Client: Which surface of the target does this minibinder cover?

Consultant: It covers an exposed strand, its flanking loops and parts of neighboring strands on the 4-fold beta flower protein from Paraburkholderia. Every structure and outcome here is computed, and none is measured.

Client: The target sequence is: MDRLWTCGGRSLGYRDGDDLWTHDGRHVGRFVGNEVFDRNGRYLGEMMGTSRLVTSQKKIGLVRDGFVPRASRPITTTRYDYSAYPMDDGFEDFPAPENIGG

The starting binder, 86 residues long, is: GMTVEEFKERVKKVMEENGAKLEKAEVTDKEIILVVRLSDETTLTLHFDPAEDYARIHASKIKMDERYDKIASILMDLLDEYLASQ

Predicted complex (target, then binder):
Amino acid sequence: MDRLWTCGGRSLGYRDGDDLWTHDGRHVGRFVGNEVFDRNGRYLGEMMGTSRLVTSQKKIGLVRDGFVPRASRPITTTRYDYSAYPMDDGFEDFPAPENIGG
Amino acid sequence: GMTVEEFKERVKKVMEENGAKLEKAEVTDKEIILVVRLSDETTLTLHFDPAEDYARIHASKIKMDERYDKIASILMDLLDEYLASQ
């Protein structure tokens, strides 16, 4: 289970295979390579390093096939935030988990 | 469940196995503070608030480093293990 944060240090959740799960147990994304798409197939962002997610401004609006979210998982009780990390030009931070539908 | 002393020893051992050093471990009913040295210039500080069930991990210097992120994640896993044992 690979823990994931936004670049701003917000706890997102984890990657499980090709699926993005929020820390509150929602299946909110699917990885295609390093890129992450929501249930409607809309680009959310991509990996920066091994543990951060960011959004490339150039890729906003990319669309792939959607998916049917898996059933919610049990909520973990502890939330872990981390240090912020600066982003390169052309990127914005990945949405916080409460702002991702699913 | 895991005692405070067992938790501290486990954190110390696992950090050493990852090339880091546990410099401070305070474990009380009000807070858990772990300070881990990653290099001469960089520490990670984990502060857990049991009343809020919330933790923050702060690196003393801003640096994108896969080893630092790995060690931070291991530290979080160790805290999860301890809390689950309570």

How do they meet?

Consultant: The binder's fourth strand pairs with the target's backbone at Arg79, Asp81 and Ser83. Its second helix lies over the target's Tyr80 and Tyr82 and reaches Arg3 and Trp5.

Client: The first step gives the binder isoleucine in place of Ala55 and tyrosine in place of Asp69. What happens?

Consultant: The predicted effect is strongly negative. Ala55, on the pairing strand, rests against target Tyr80, while Asp69, on the helix, hydrogen-bonds to target Ser51 and Tyr82. Larger side chains may crowd both sites, but the variant has no reliable placement to confirm that. The start remains the working design.

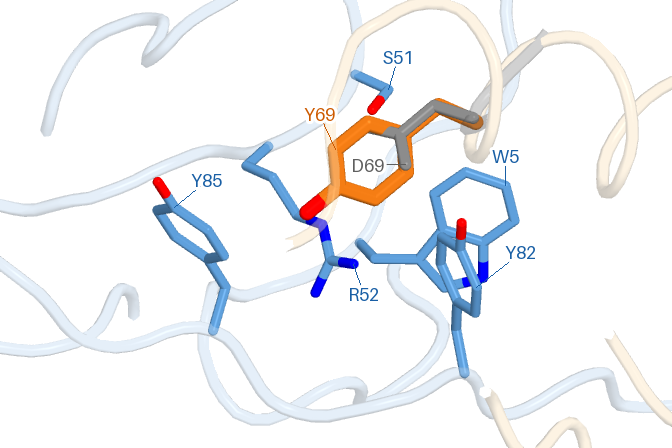
Tyrosine in place of Asp69 is overlaid on the earlier pose, with the old side chain gray, the new one orange, and target Trp5, Ser51, Arg52, Tyr82 and Tyr85 blue. Dashes in these pictures mark polar contacts in a single prediction; the text counts only contacts that most of the models share.

Client: What about tyrosine in place of Ile57 and serine in place of His58?

Consultant: They are predicted to weaken binding and are dropped. Ile57 pairs with the target strand and leans on its Tyr82, whereas His58 only grazes target Ser83. A tyrosine ring may fit poorly there, though the new arrangement is uncertain.

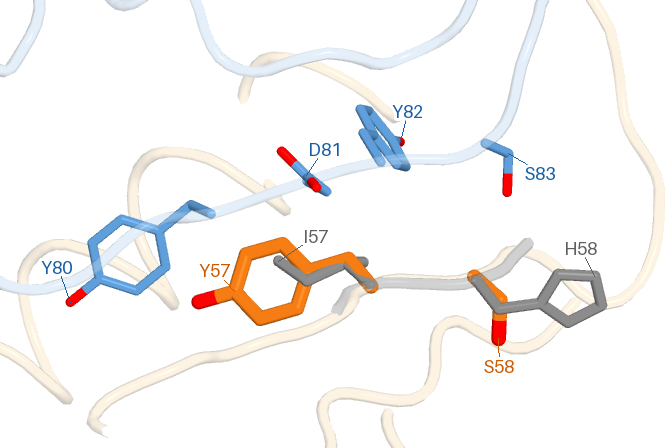
Tyrosine in place of Ile57 and serine in place of His58 appear with target Tyr80 through Ser83.

Client: And histidine in place of Ala55, with threonine in place of Met76?

Consultant: That is computed to be highly unfavorable, and no trustworthy complex emerges. Met76 reaches from the helix to target Arg3, Trp5 and Tyr80. Threonine tends to suit helices poorly, and histidine could crowd the strand, so either may be responsible.

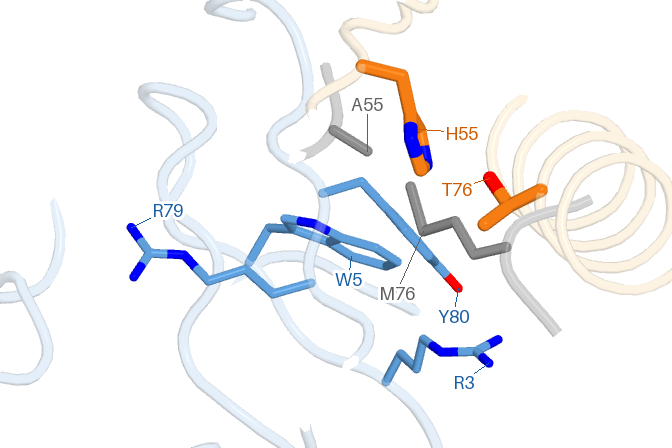
Histidine in place of Ala55 and threonine in place of Met76 appear with target Arg3, Trp5, Arg79 and Tyr80.

Client: How does the binder fare with serine in place of Ala59 and isoleucine in place of Glu66?

Consultant: Predicted binding is essentially unchanged, so neither is kept. Position 59 bonds to target Ser83 through its backbone, which serine also does. On the helix, isoleucine settles against target Thr50, which glutamate only brushes, without evident benefit.

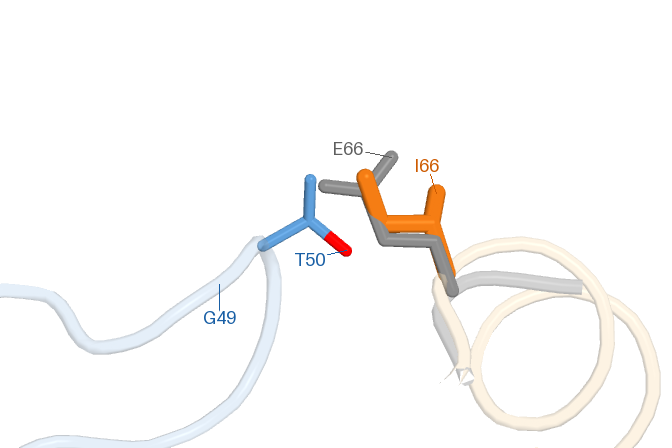
Isoleucine in place of Glu66 is shown beside target Gly49 and Thr50.

Client: What does lysine in place of His58 do?

Consultant: It is predicted to be harmless, with no gain to keep. Both side chains hardly reach target Ser83, suggesting that this strand position contributes little.

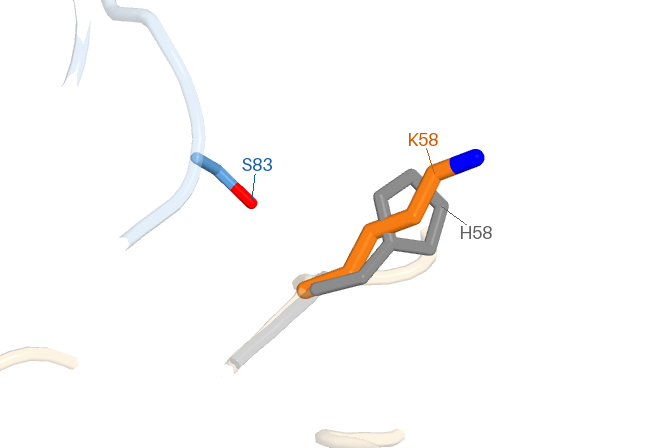
Lysine in place of His58 is shown near target Ser83.

Client: And asparagine in place of Met64?

Consultant: The predicted effect is neutral, and methionine stays. This loop residue lies against target Met48 and Tyr85, while the shorter asparagine retains only Tyr85. A new hydrogen bond from binder Ser73 to target Arg3 may offset the loss.

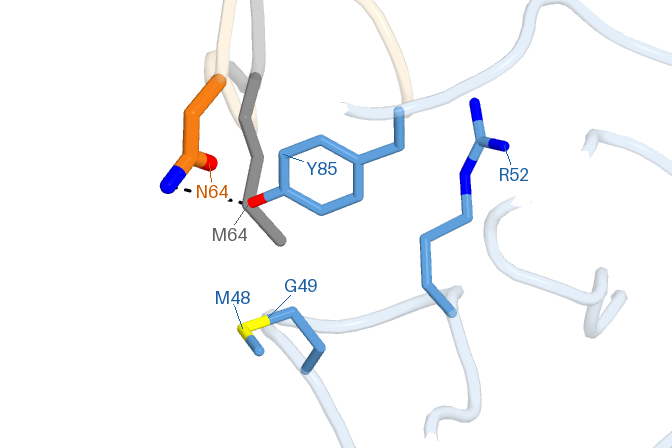
Asparagine in place of Met64 appears with target Met48, Gly49, Arg52 and Tyr85.

Client: What follows from glutamine in place of Asp53?

Consultant: It is predicted to improve binding and enters the working design. Aspartate touches and hydrogen-bonds to target Thr78, whereas glutamine pairs backbone to backbone with target Arg79. Binder Ile62 also meets target Tyr85. Glutamine generally suits strands better than aspartate, which may help this end of the pairing.

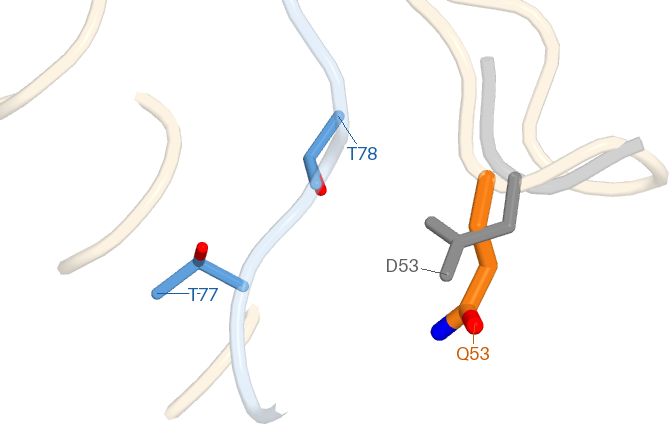
Glutamine in place of Asp53 is drawn with target Thr77 and Thr78.

Client: What about alanine in place of Met64 and threonine in place of Asp80?

Consultant: They are predicted to impair binding severely, leaving the binder's position unresolved. On the helix, Asp80 forms a salt bridge with target Arg3 and a hydrogen bond with target Tyr80. Threonine cannot supply that charge, a plausible cause, although alanine also removes most of the side chain touching target Met48.

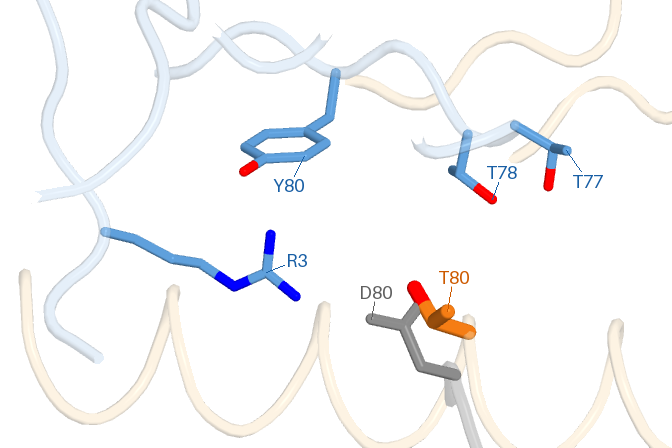
Threonine in place of Asp80 appears with target Arg3, Thr77, Thr78 and Tyr80.

Client: And glycine in place of Ala55, with leucine in place of Arg56?

Consultant: This step is computed to be favorable, and both mutations join the working design. Glycine keeps the backbone bonds to target Arg79 and Asp81 but gives up contact with target Tyr80, which binder Phe48 now reaches. Leucine lies against target Asp81 and Tyr82, where arginine only skims Asp81. Extra room, better packing or both could explain the gain.

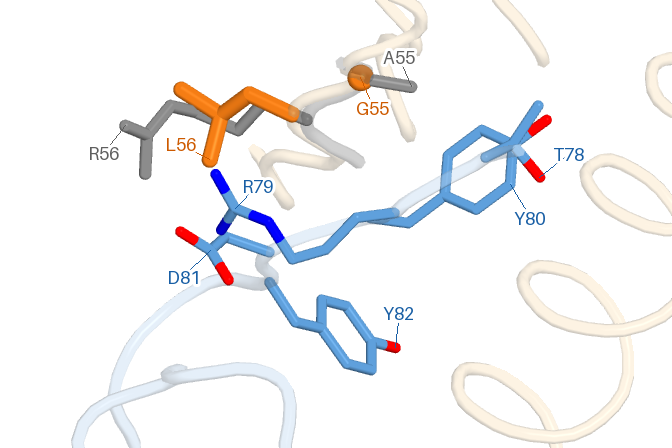
Glycine in place of Ala55 and leucine in place of Arg56 appear with target Thr78 through Tyr82.

Client: How about tryptophan in place of Ala72 and methionine in place of Asp80?

Consultant: The pair is predicted to be very harmful, with no dependable binding geometry. Ala72 sits against target Tyr82, where tryptophan may not fit. Methionine cannot reproduce the aspartate's salt bridge to target Arg3 or its hydrogen bonds to Thr78 and Tyr80.

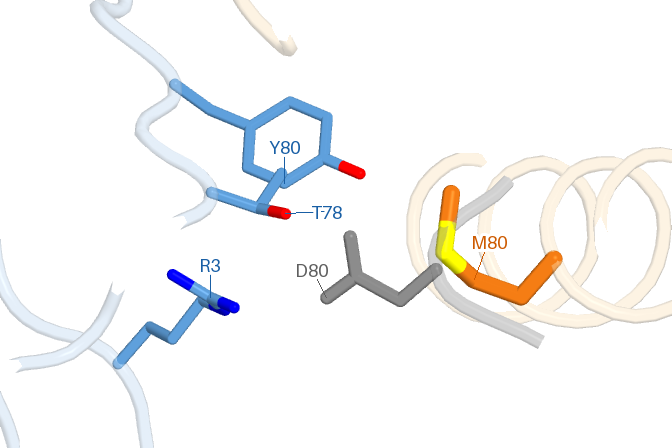
Methionine in place of Asp80 is shown with target Arg3, Thr78 and Tyr80.

Client: What comes of tyrosine in place of Phe48 and methionine in place of Lys63?

Consultant: The predicted effect is negative. Phe48, on the third strand, touches target Thr78 and Tyr80, while tyrosine keeps only Thr78, perhaps because its hydroxyl needs room. Loop position 63 loses its backbone bond to target Tyr85, and binder Gln53 stops pairing. New hydrogen bonds elsewhere apparently do not compensate.

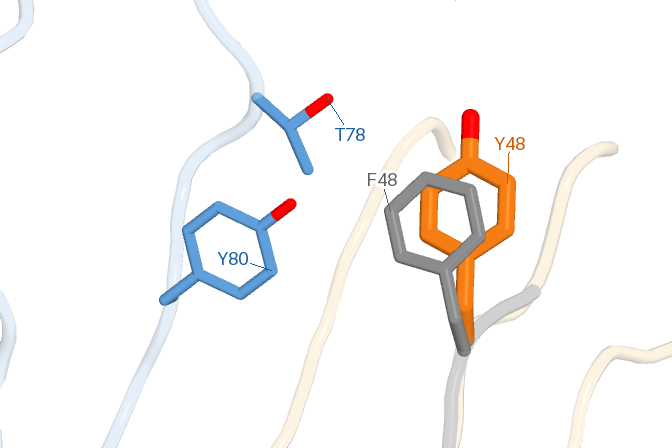
Tyrosine in place of Phe48 is drawn beside target Thr78 and Tyr80.

Client: And lysine in place of Leu44, with isoleucine in place of Leu46?

Consultant: These third-strand mutations are predicted to weaken binding greatly. Lysine turns a glancing contact with target Tyr82 into a hydrogen bond, and position 46 still scarcely meets target Tyr80. However, binder Gln53 loses its pairing and Leu56 leaves target Tyr82. A charge at a hydrophobic position may disturb the binder's own packing.

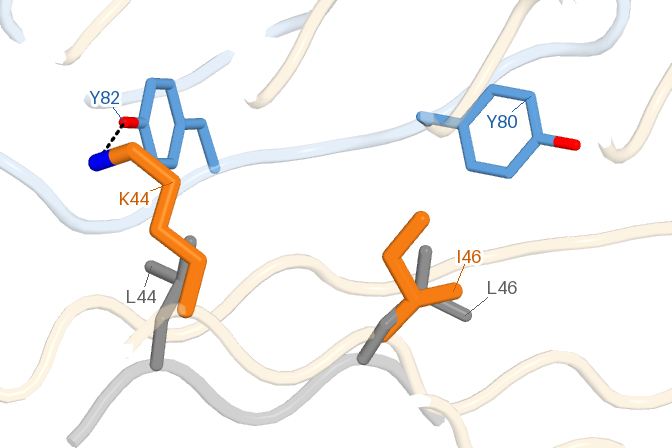
Lysine in place of Leu44 and isoleucine in place of Leu46 appear with target Tyr80 and Tyr82.

Client: What about asparagine in place of Gly55 and histidine in place of Met64?

Consultant: That is computed to be strongly unfavorable. Asparagine touches target Tyr80 and still bonds to Arg79, but no longer backbone to backbone. Binder Phe48 loses target Thr78 and Tyr80, suggesting that the added bulk displaces it. Histidine adds contact with target Tyr85 without rescuing the pair.

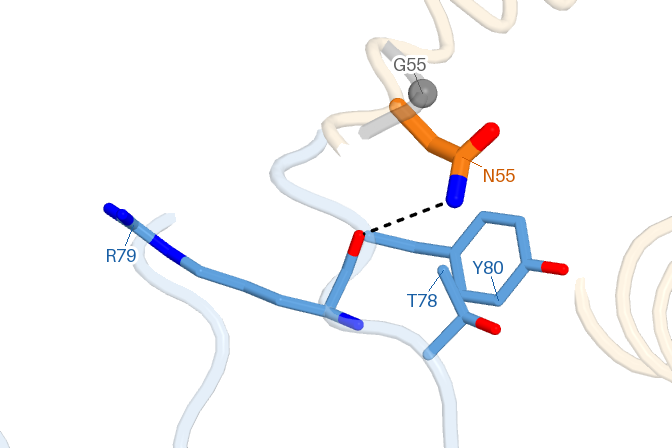
Asparagine in place of Gly55 is shown with target Thr78, Arg79 and Tyr80.

Client: How do serine in place of Tyr54 and lysine in place of Gly55 fare?

Consultant: They are predicted to impair binding sharply, and the complex cannot be modelled reliably. Tyr54 lies along target Arg79 and Asp81, hydrogen-bonding to the latter. Serine probably cannot cover that surface, and lysine may crowd position 55.

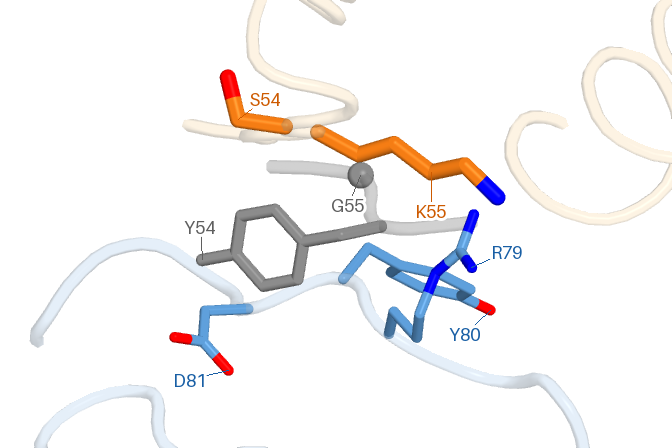
Serine in place of Tyr54 and lysine in place of Gly55 appear with target Arg79, Tyr80 and Asp81.

Client: And tyrosine in place of Gly55, with isoleucine in place of Asp69?

Consultant: The predicted effect is very negative, with no credible placement. Isoleucine's side chain cannot make the aspartate's hydrogen bonds to target Ser51, Tyr82 and Tyr85, and tyrosine may obstruct strand pairing. Their shares cannot be separated.

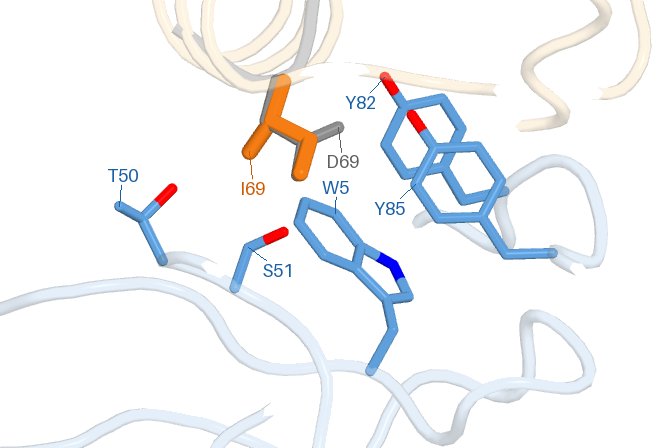
Isoleucine in place of Asp69 is overlaid on the earlier pose with target Trp5, Thr50, Ser51, Tyr82 and Tyr85.

Client: What does asparagine in place of Tyr54 do alone?

Consultant: It is predicted to be harmful. Asparagine loses target Asp81 and only brushes Arg79, while binder Gln53 and Asp69 also shed contacts. The long aromatic side chain therefore seems to steady the interface beyond its own neighbors.

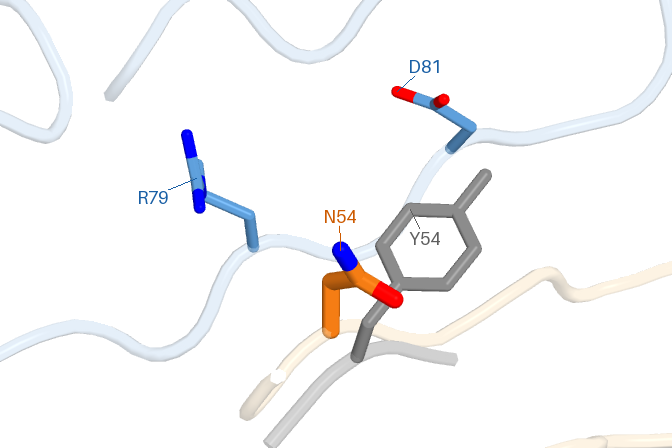
Asparagine in place of Tyr54 is drawn with target Arg79 and Asp81.

Client: And aspartate in place of Glu66?

Consultant: Predicted binding stays about level, so the working design is unchanged. Aspartate keeps the contact with target Thr50 and adds hydrogen bonding to it, while binder Ile62 loses target Tyr85. Added hydrogen bonds need not bring a net gain.

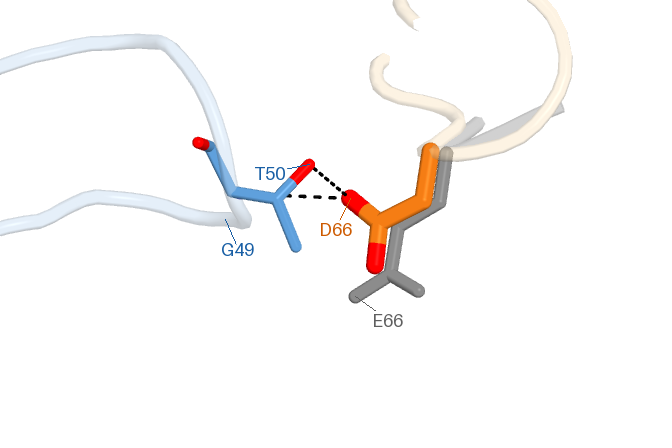
Aspartate in place of Glu66 appears beside target Gly49 and Thr50.

Client: What about asparagine in place of Leu56?

Consultant: It is computed to be neutral, and leucine stays. Packing against target Asp81 and Tyr82 dwindles to a faint touch on Asp81. This hints that the earlier gain owes more to glycine, or to removing arginine, than to leucine's contacts.

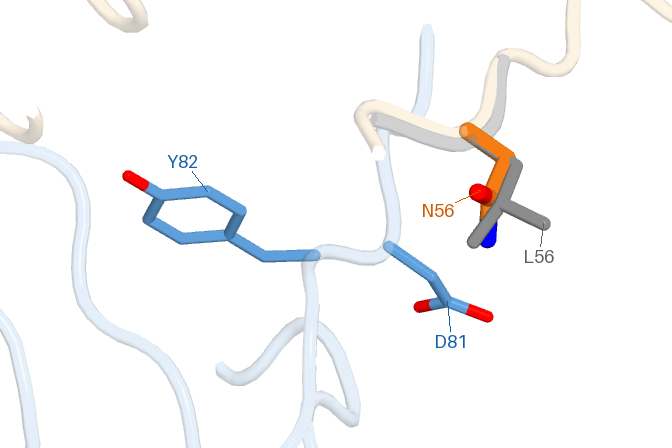
Asparagine in place of Leu56 is shown with target Asp81 and Tyr82.

Client: And aspartate in place of Glu66, with alanine in place of Met76?

Consultant: Together they are predicted to strengthen binding, and both are kept. Aspartate touches target Gly49 and bonds to the Thr50 backbone. Alanine retains target Arg3 and Tyr80, leaving Trp5 to binder Ser73. Binder Ile57 gains target Tyr80 and binder Asp69 forms a salt bridge with target Arg52, although Gln53 loses its pairing. Since aspartate alone is neutral, alanine likely makes the difference, perhaps by letting the helix settle closer.

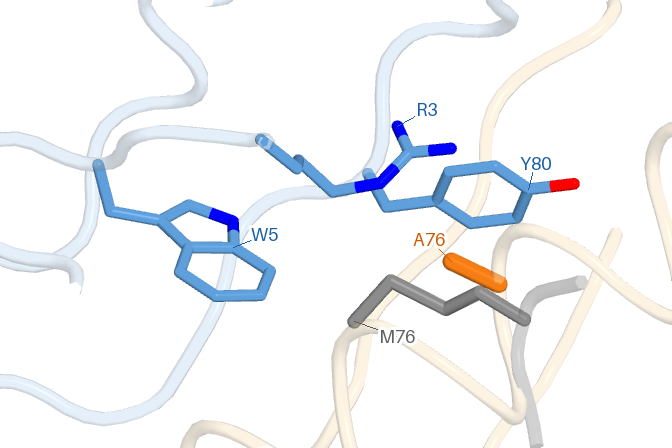
Alanine in place of Met76 appears with target Arg3, Trp5 and Tyr80.

Client: Which design is best overall?

Consultant: The one carrying Gln53, Gly55, Leu56, Asp66 and Ala76, which together are predicted to improve binding greatly over the start. Its sequence is: GMTVEEFKERVKKVMEENGAKLEKAEVTDKEIILVVRLSDETTLTLHFDPAEQYGLIHASKIKMDDRYDKIASILADLLDEYLASQ

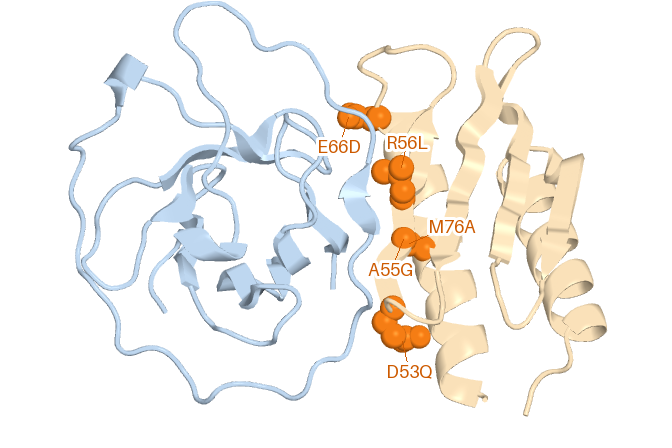
The whole final complex shows the target in pale blue, the binder in pale orange, and side chains that differ from the start as orange spheres.

Client: So what does this target want from a binder?

Consultant: The predictions favor a strand that bonds through binder positions 55, 57 and 59 to target Arg79, Asp81 and Ser83. They favor tyrosine at 54, glycine or alanine at 55, and keeping hydrophobic Ile57 and Phe48. Glutamine is preferred to aspartate at 53, though its contacts do not persist.

On the helix, they favor small residues at 72 and 76 against the target's tyrosines. Aspartates flank them, with binder Asp69 engaging target Arg52, Tyr82 and Tyr85, and binder Asp77 and Asp80 engaging target Arg3. Binder positions 56, 58, 59, 64 and 66 tolerate some change.

They disfavor shortening Tyr54, adding bulk at 55 or 72, removing the acids at 69 or 80, and placing a charge at 44. Apart from Tyr54, those warnings rest on paired mutations, so each remains an inference.